# Editing a nanobody against a TonB-dependent receptor plug domain protein

The target is a TonB-dependent receptor plug domain-containing protein from a Gemmatimonadales bacterium, possibly one domain of a larger protein. Its site spans strands, helices and loops, mixing nonpolar and charged side chains.

Target sequence: MRVRAQLAMLAGLLVLSACAASSQAGGPARDRNRITAAEMEAVNARTAMDAVRRLRSSWLRGVGGARPVVYVDNIRMGGLEVLERMAVEDISELRFMSGPDATTRYGTGHMGGAILVSTKR

Starting nanobody: QVQLVESVGGLVQPGDSLRLSCAASGPTFSIFATAWFRQVPGKEREFVSHINAIGRTNYADSVEGRFTISRDSAKRTVYLQMNTLAPEDTAAYYCAASPYLPTRNLGPERYSSWGQGTLVTVSS

Structure prediction before any mutation:
Amino acid sequence: MRVRAQLAMLAGLLVLSACAASSQAGGPARDRNRITAAEMEAVNARTAMDAVRRLRSSWLRGVGGARPVVYVDNIRMGGLEVLERMAVEDISELRFMSGPDATTRYGTGHMGGAILVSTKR
Amino acid sequence: QVQLVESVGGLVQPGDSLRLSCAASGPTFSIFATAWFRQVPGKEREFVSHINAIGRTNYADSVEGRFTISRDSAKRTVYLQMNTLAPEDTAAYYCAASPYLPTRNLGPERYSSWGQGTLVTVSS
């Protein structure tokens, strides 16, 4: 006697779950203004820029043509190109500061905000 | 491209001090770390020290406490002060520049520009 329990309960039901897979980056408890070393390792990022593009691409958008200013351990280093020069293994975290907050902390010229790189000891 | 010129080295006695300089020219805005390496003929280049654009320094264990790296940004020059020199410090010393901003030492493959080298001889 052959049971056609063709478990054809197909991956079709699993396919419905696949739509949620794209939410990996957006957990409600995540700090959207922070990238940790663990997050950068999990996506195999090589540079700080790679990490921001993969995890927080909205940081790169800027405001009114102004882009974020990059700080490394509280030292102003320049524009976004600095992030291409920083290997992830040297970084403990990345933070984003909005234009208003960056202006309060650093003064004028921060309309696009700031990206703060903290290096490992 | 970036060009690096080391100062003239020298012949010194054990226990003496010597200061090397590395002057940079060209598009120096692309330099995010400057290092000293040394090489004895027939051996691979050995990392000595680096200083990066935010002022962090690292040293090889063999020179820590005796050598000091420093930078004069206005002169675009990096210095290596070598104190308490010993015969095992005899080598060709090379400065090198990197476009990367490391907080730890880099292997020589990460350095894009190199000086011609300068000989330091510590006689016995």

The structures and binding outcomes here are all predictions, with no measured affinities behind them. Numbering is sequential along each chain rather than by an antibody scheme. Edited residues belong to the binder, and the partners they touch belong to the target. Each design is built on the current lead, the best so far, and compared with it.

## 1. Positions 100 and 102

Problem: In CDR3, Tyr100 packs against target Arg85, and Pro102 grazes Asp90. What follows from changing tyrosine 100 to phenylalanine and proline 102 to isoleucine?

Solution: The design ranks far better and becomes the current lead. Phe100 lies against Arg85, Met86 and Ala87, and Ile102 against Met86 and Thr119. Broader nonpolar packing probably helps, though neither edit can be credited alone.

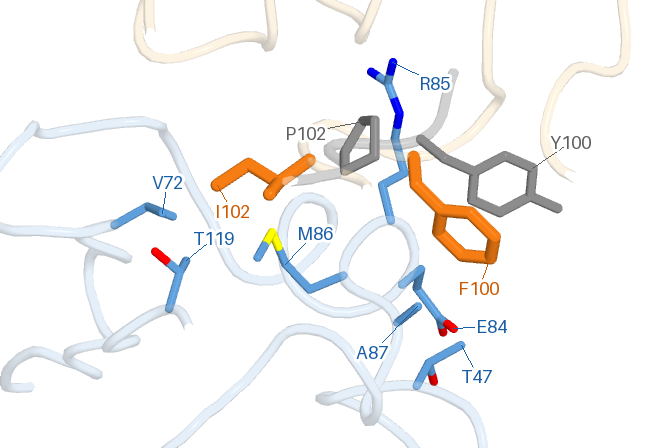
Tyrosine 100 to phenylalanine and proline 102 to isoleucine near target Arg85, Met86, Ala87 and Thr119, with old side chains gray, new ones orange and target residues blue. Here and below, any dashes link polar atoms that lie close in one sampled model; the text follows the consensus of the predictions, so the two can differ.

## 2. Positions 54 and 56

Problem: In CDR2, Ile54 contacts Val72, Asp73 and Ile75, while Arg56 forms a salt bridge with Asp73 and a hydrogen bond to Thr119. How do isoleucine 54 to leucine and arginine 56 to serine fare?

Solution: Predicted affinity is lower, so the lead stays. Leu54 trades Asp73 for Met77, and Ser56 has no stable partner. The lost salt bridge is a likely cost.

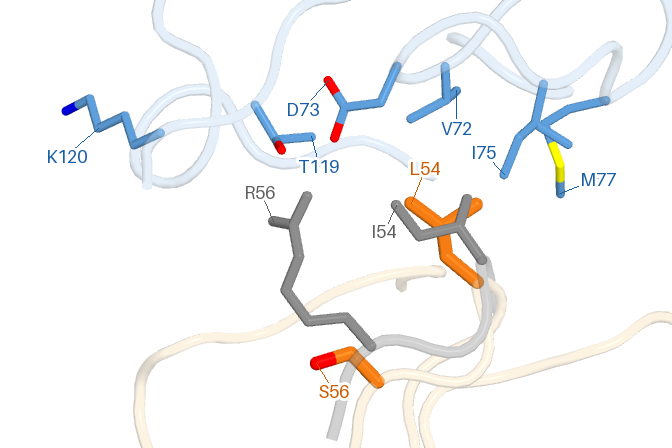
Isoleucine 54 to leucine and arginine 56 to serine, with target Val72, Asp73, Ile75, Met77 and Thr119.

## 3. Positions 101 and 104

Problem: In CDR3, Leu101 packs against Arg85 and Met86, with a backbone-to-backbone hydrogen bond to Arg85. Arg104 bonds to Asp90 through its own backbone and rests against Arg121 and the like-charged Lys120. What about leucine 101 to isoleucine with arginine 104 to lysine?

Solution: The design scores below the lead. Both backbone bonds survive, and Lys104 adds one to the backbone of Arg121. However, Ile101 stops packing on Arg85 and Lys104 leaves Lys120, so shape may matter even in conservative swaps.

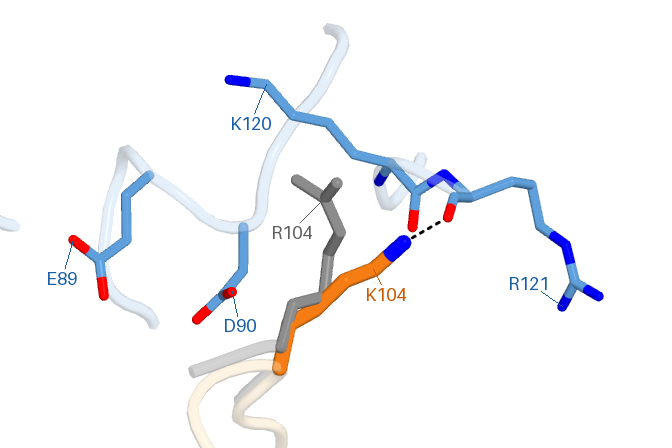
Arginine 104 to lysine, with target Asp90, Lys120 and Arg121.

## 4. Position 54

Problem: Ile54 covers Val72, Asp73 and Ile75. What does isoleucine 54 to proline do?

Solution: It is predicted to impair binding severely and is dropped. Pro54 reaches only Val72. Its short ring probably leaves this largely nonpolar patch uncovered, and may also strain the loop.

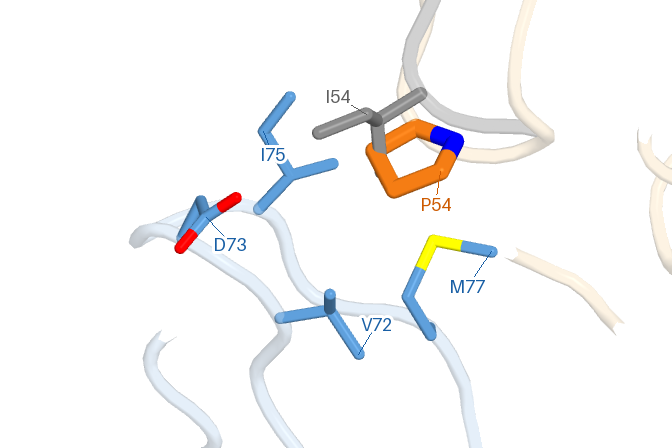
Isoleucine 54 to proline, with target Val72, Asp73, Ile75 and Met77.

## 5. Positions 56 and 104

Problem: Arg56 engages Asp73 and Thr119, and Arg104 meets Asp90, Lys120 and Arg121. How do arginine 56 to isoleucine and arginine 104 to proline compare with the lead?

Solution: The pair ranks far worse. No reliable binding arrangement emerges, so new contacts cannot be read. Isoleucine cannot form a salt bridge and proline lacks a backbone NH, and either could contribute.

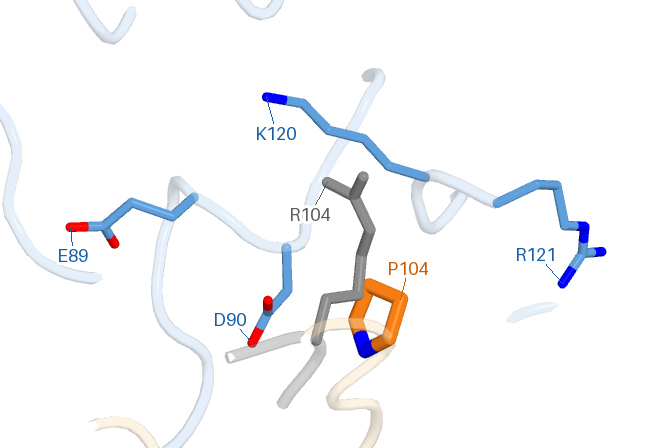
Arginine 104 to proline, with target Asp90, Lys120 and Arg121.

## 6. Positions 56 and 102

Problem: Arg56 bonds to Asp73 and Thr119, while Ile102 touches Met86 and Thr119. What results from arginine 56 to serine with isoleucine 102 to phenylalanine?

Solution: Predicted affinity is much lower, and the lead stands. Ser56 again finds no lasting partner, Phe102 exchanges Met86 for Asp90, and binder Ile54 loses Asp73. An aromatic ring beside a carboxylate may compound the loss of arginine.

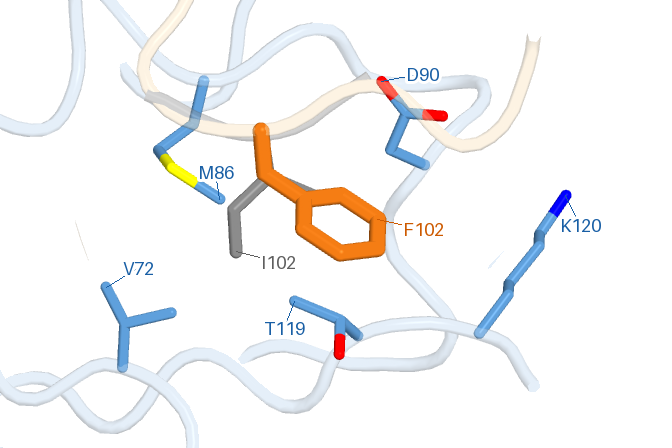
Isoleucine 102 to phenylalanine, with target Met86, Asp90 and Thr119.

## 7. Positions 104 and 105

Problem: Arg104 bonds to Asp90 and sits against the positive Lys120 and Arg121, and its neighbor Asn105 brushes Glu89. Where do arginine 104 to leucine and asparagine 105 to arginine rank?

Solution: They rank worse and are set aside. Leu104 keeps the backbone bond and packs against Asp90 and Lys120, but loses Arg121. Arg105 touches Glu89 without a salt bridge. Any relief of charge repulsion apparently fails to offset the other changes.

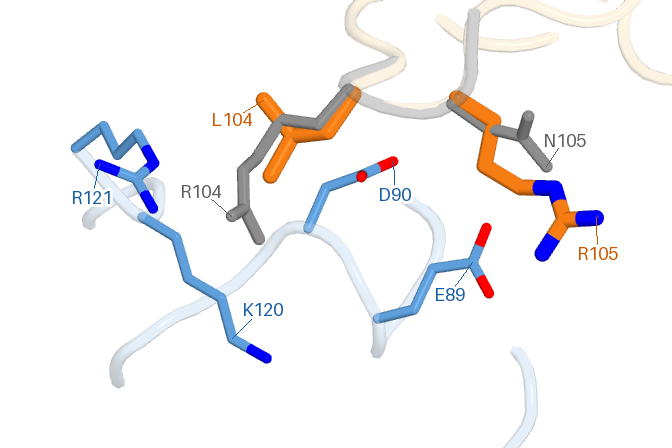
Arginine 104 to leucine and asparagine 105 to arginine, with target Glu89, Asp90, Lys120 and Arg121.

## 8. Positions 32 and 111

Problem: Phe32 in CDR1 only skims Arg85, and Tyr111 in CDR3 has no consistent target contact. What comes of phenylalanine 32 to leucine and tyrosine 111 to phenylalanine?

Solution: Scoring far above the current lead, this design replaces it. Leu32 packs against Arg85, while Phe111 stays off the target. Binder Phe29 gains a backbone hydrogen bond to Arg85, and binder Thr103 gains hydrogen bonds to Asp90, although some CDR3 packing is lost. The loops may settle more favorably, through either edit or both.

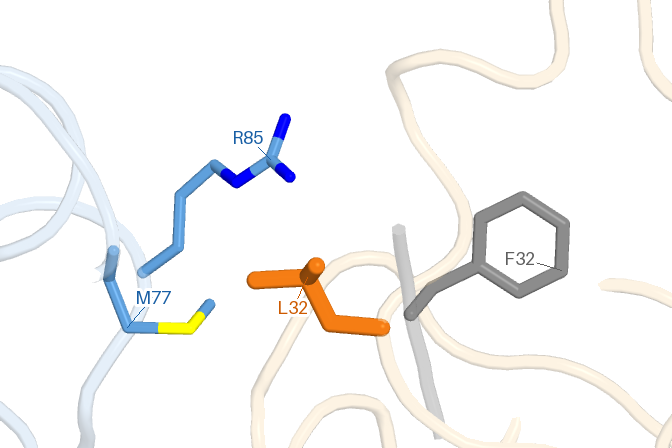
Phenylalanine 32 to leucine, with target Met77 and Arg85.

## 9. Positions 56 and 103

Problem: Arg56 bonds to Asp73, Thr119 and the Lys120 backbone. Thr103 in CDR3 hydrogen-bonds to Asp90 and the Lys120 backbone, and packs on Thr119. What happens with arginine 56 to serine and threonine 103 to serine?

Solution: The design ranks far worse and is discarded. Ser56 holds nothing steadily, and Ser103 hardly reaches Asp90 despite keeping a hydroxyl. Threonine's methyl may help position that group, though the arginine edit clouds the comparison.

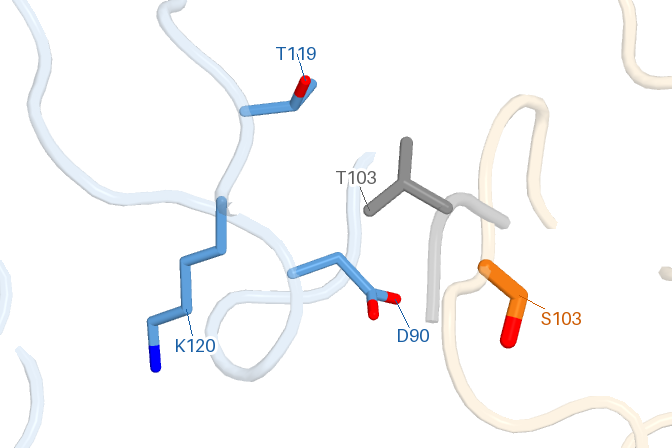
Threonine 103 to serine, with target Asp90, Thr119 and Lys120.

## 10. Positions 100 and 104

Problem: Phe100 covers Arg85, Met86 and Ala87, while Arg104 meets Asp90 and Lys120. How do phenylalanine 100 to arginine and arginine 104 to alanine perform?

Solution: They are predicted to impair binding greatly, leaving the lead unchanged. Arg100 makes only glancing contact with Thr47, Glu84, Arg85 and Ala87, and Ala104 retains just the backbone bond to Asp90. Lost packing at both positions is a plausible cause.

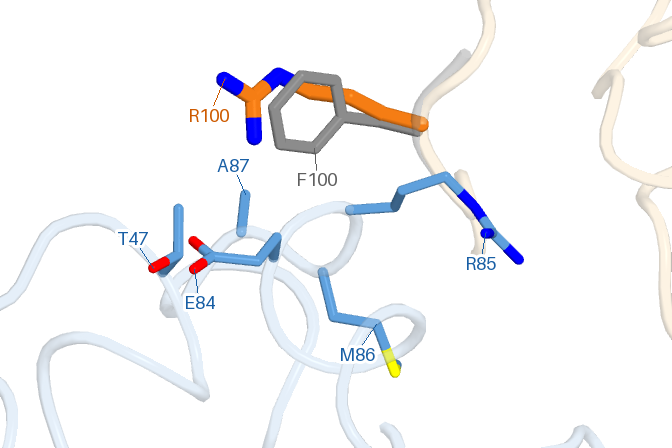
Phenylalanine 100 to arginine, with target Thr47, Glu84, Arg85, Met86 and Ala87.

## 11. Position 100

Problem: The Phe100 ring rests on Arg85, Met86 and Ala87. What is the effect of phenylalanine 100 to glutamate?

Solution: This edit scores far below the lead. Glu100 packs only on Ala87 and sits near the negative Glu89 and Asp90 rather than pairing with Arg85. Repulsion probably adds to the lost packing. With the arginine result, this suggests the position prefers an uncharged ring.

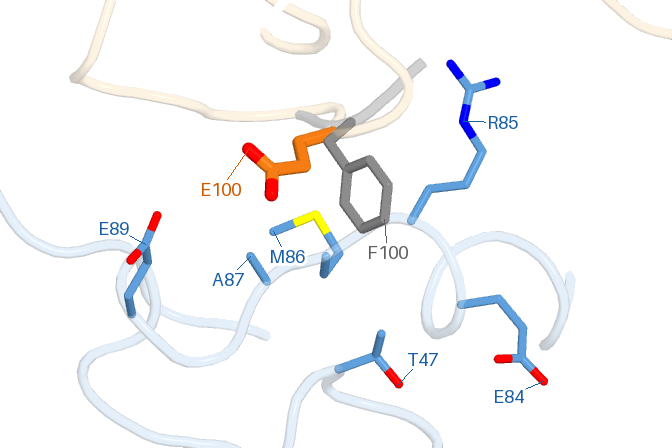
Phenylalanine 100 to glutamate, with target Arg85, Met86, Ala87 and Glu89.

## 12. Position 32

Problem: Leu32 lies against Arg85. How does leucine 32 to tyrosine compare?

Solution: Predicted affinity is about the same, and the lead is kept. Tyr32 contacts Met77 as well as Arg85, but binder Phe29 loses its bond to Arg85 and binder Phe100 loses Met86. These changes may cancel, and there is evidently room for a ring here.

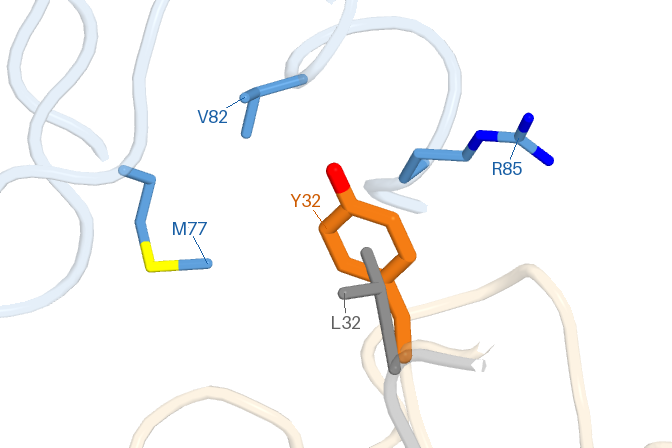
Leucine 32 to tyrosine, with target Met77, Val82 and Arg85.

## 13. Positions 32 and 54

Problem: Leu32 touches Arg85, and Ile54 spans Val72, Asp73, Ile75 and Met77. What follows from leucine 32 to phenylalanine with isoleucine 54 to tyrosine?

Solution: The design ranks far worse and is not kept. Phe32 still packs on Arg85, but Tyr54 holds only Ile75, and binder Arg56 loses its bonds to Asp73 and Thr119. The bulky ring at 54 is the likelier culprit, perhaps by displacing CDR2.

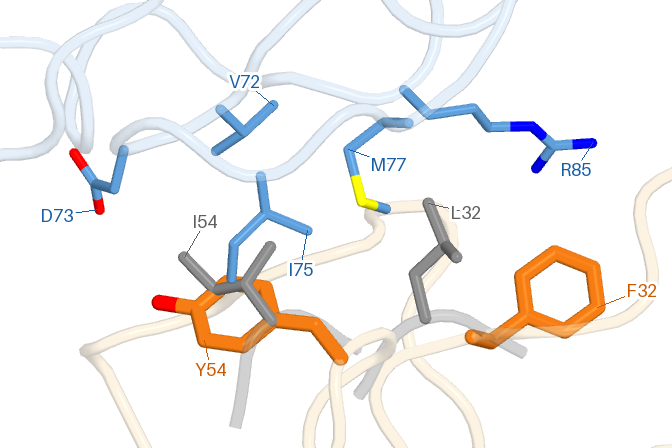
Isoleucine 54 to tyrosine and leucine 32 to phenylalanine, with target Val72, Asp73, Ile75, Met77 and Arg85.

## 14. Positions 32 and 101

Problem: Leu32 packs against Arg85, and Leu101 bonds to that residue backbone to backbone. How do leucine 32 to threonine and leucine 101 to isoleucine fare?

Solution: Predicted affinity is far lower, so the lead remains. Both contacts persist and Ile101 adds Met86, but binder Ile54 loses Asp73 and Ile75, and binder Phe100 loses Met86. The new side chains branch close to the backbone and may shift the loops, though the local contacts explain little.

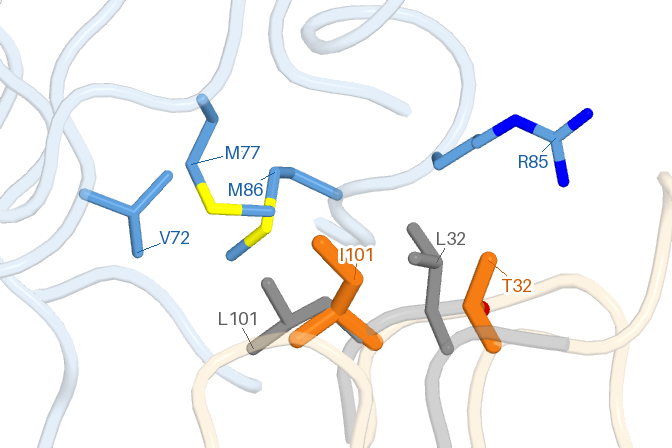
Leucine 101 to isoleucine and leucine 32 to threonine, with target Val72, Met77, Arg85 and Met86.

## 15. Positions 32 and 104

Problem: Leu32 rests on Arg85, while Arg104 bonds to Asp90 and packs against Lys120. What about leucine 32 to glutamate with arginine 104 to asparagine?

Solution: The pair scores far below the lead. Glu32 forms a salt bridge with Arg85, and Asn104 bonds to the Lys120 backbone but loses Asp90. Binder Phe29 and Pro99 also lose backbone bonds to Arg85. The new charge pair apparently cannot repay these losses.

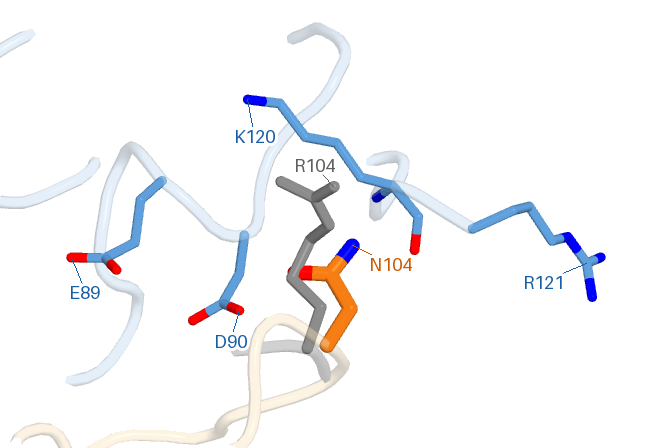
Arginine 104 to asparagine, with target Asp90, Lys120 and Arg121.

## 16. Positions 32 and 105

Problem: Leu32 contacts Arg85, and Asn105 hydrogen-bonds to Glu89. Where do leucine 32 to proline and asparagine 105 to tyrosine rank?

Solution: They rank about level with the lead, which stays. Pro32 only grazes Arg85, and Tyr105 packs against Glu89. Backbone bonds to Arg85 and Asp90 disappear, perhaps balanced by added packing from binder Leu101 and Ile102.

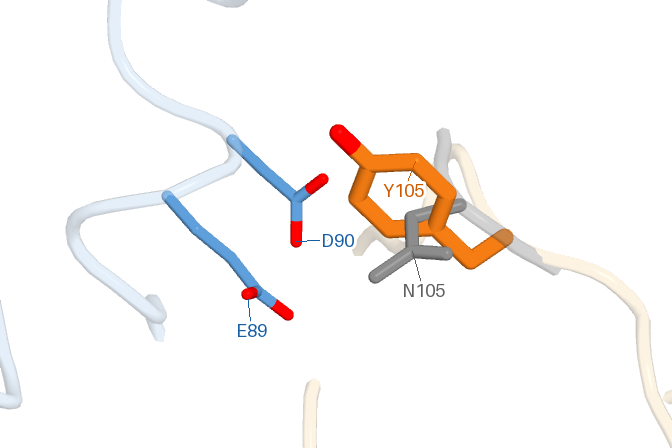
Asparagine 105 to tyrosine, with target Glu89 and Asp90.

## 17. Position 29

Problem: Phe29 in CDR1 hydrogen-bonds to Arg85 through its backbone. What does phenylalanine 29 to serine do?

Solution: It is predicted to improve binding, and the design becomes the current lead. Ser29 makes only faint contact with Arg85, and binder Phe100 loses Ala87, so these contacts do not explain the gain. A smaller residue may let CDR1 relax, and neighboring Ser30 makes a backbone bond to Arg85 in this design.

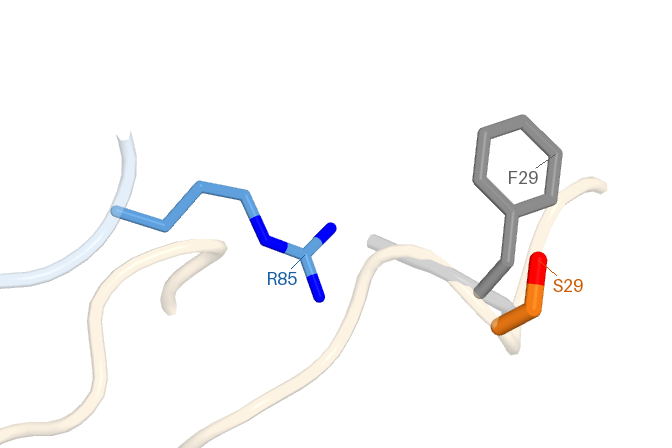
Phenylalanine 29 to serine, with target Arg85.

## 18. Position 110

Problem: Arg110 in CDR3 packs against Glu89 and forms salt bridges with Glu89 and Asp90. What results from arginine 110 to asparagine?

Solution: The design ranks worse and is dropped. Asn110 has no stable target contact, and binder Thr103 and Arg104 lose their backbone bonds to Asp90. The long, positive side chain probably both complements this acidic patch and steadies the loop.

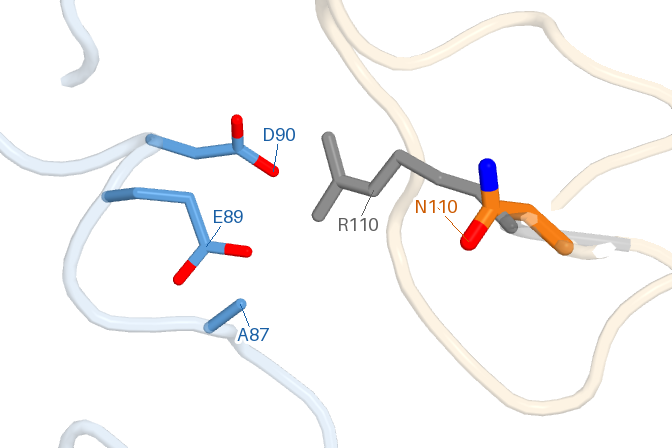
Arginine 110 to asparagine, with target Ala87, Glu89 and Asp90.

## What the predictions favor

Design 17 is the best overall, ranking far better than the start, with a confidently modelled interface. It carries phenylalanine 29 to serine, phenylalanine 32 to leucine, tyrosine 100 to phenylalanine, proline 102 to isoleucine and tyrosine 111 to phenylalanine.

Final nanobody: QVQLVESVGGLVQPGDSLRLSCAASGPTSSILATAWFRQVPGKEREFVSHINAIGRTNYADSVEGRFTISRDSAKRTVYLQMNTLAPEDTAAYYCAASPFLITRNLGPERFSSWGQGTLVTVSS

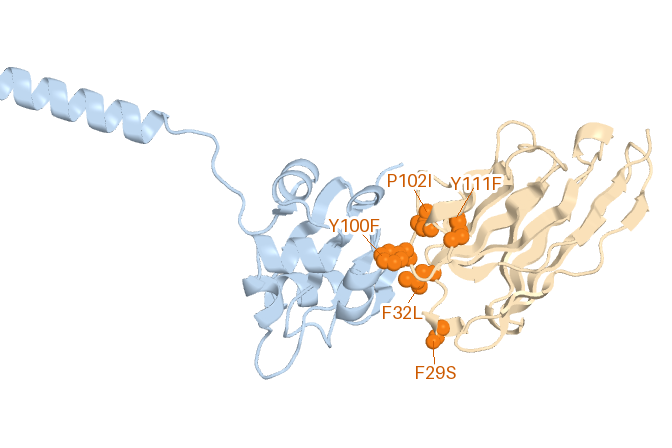
The whole final complex, with the target pale blue, the binder pale orange and side chains that differ from the start as orange spheres.

The predictions favor nonpolar packing flanked by charge pairs. Target Arg85 and Met86 suit binder Phe100 and Leu101, with Leu101 also bonding backbone to backbone with Arg85. The strand patch around target Val72 and Ile75 suits the aliphatic Ile54.

The target's acidic residues favor long, positive partners: Arg56 for Asp73, and Arg110 for Glu89 and Asp90. Binder Thr103 and Arg104 add hydrogen bonds around target Asp90, Lys120 and Arg121. Every design replacing Arg56, Leu101, Thr103 or Arg104 ranks worse, though always alongside another edit. Binder position 32 is more tolerant, accepting leucine or tyrosine, and position 29 favors serine over phenylalanine.

The predictions argue against charge at binder position 100, proline or a bulky ring at 54, and short replacements for the arginines that form salt bridges.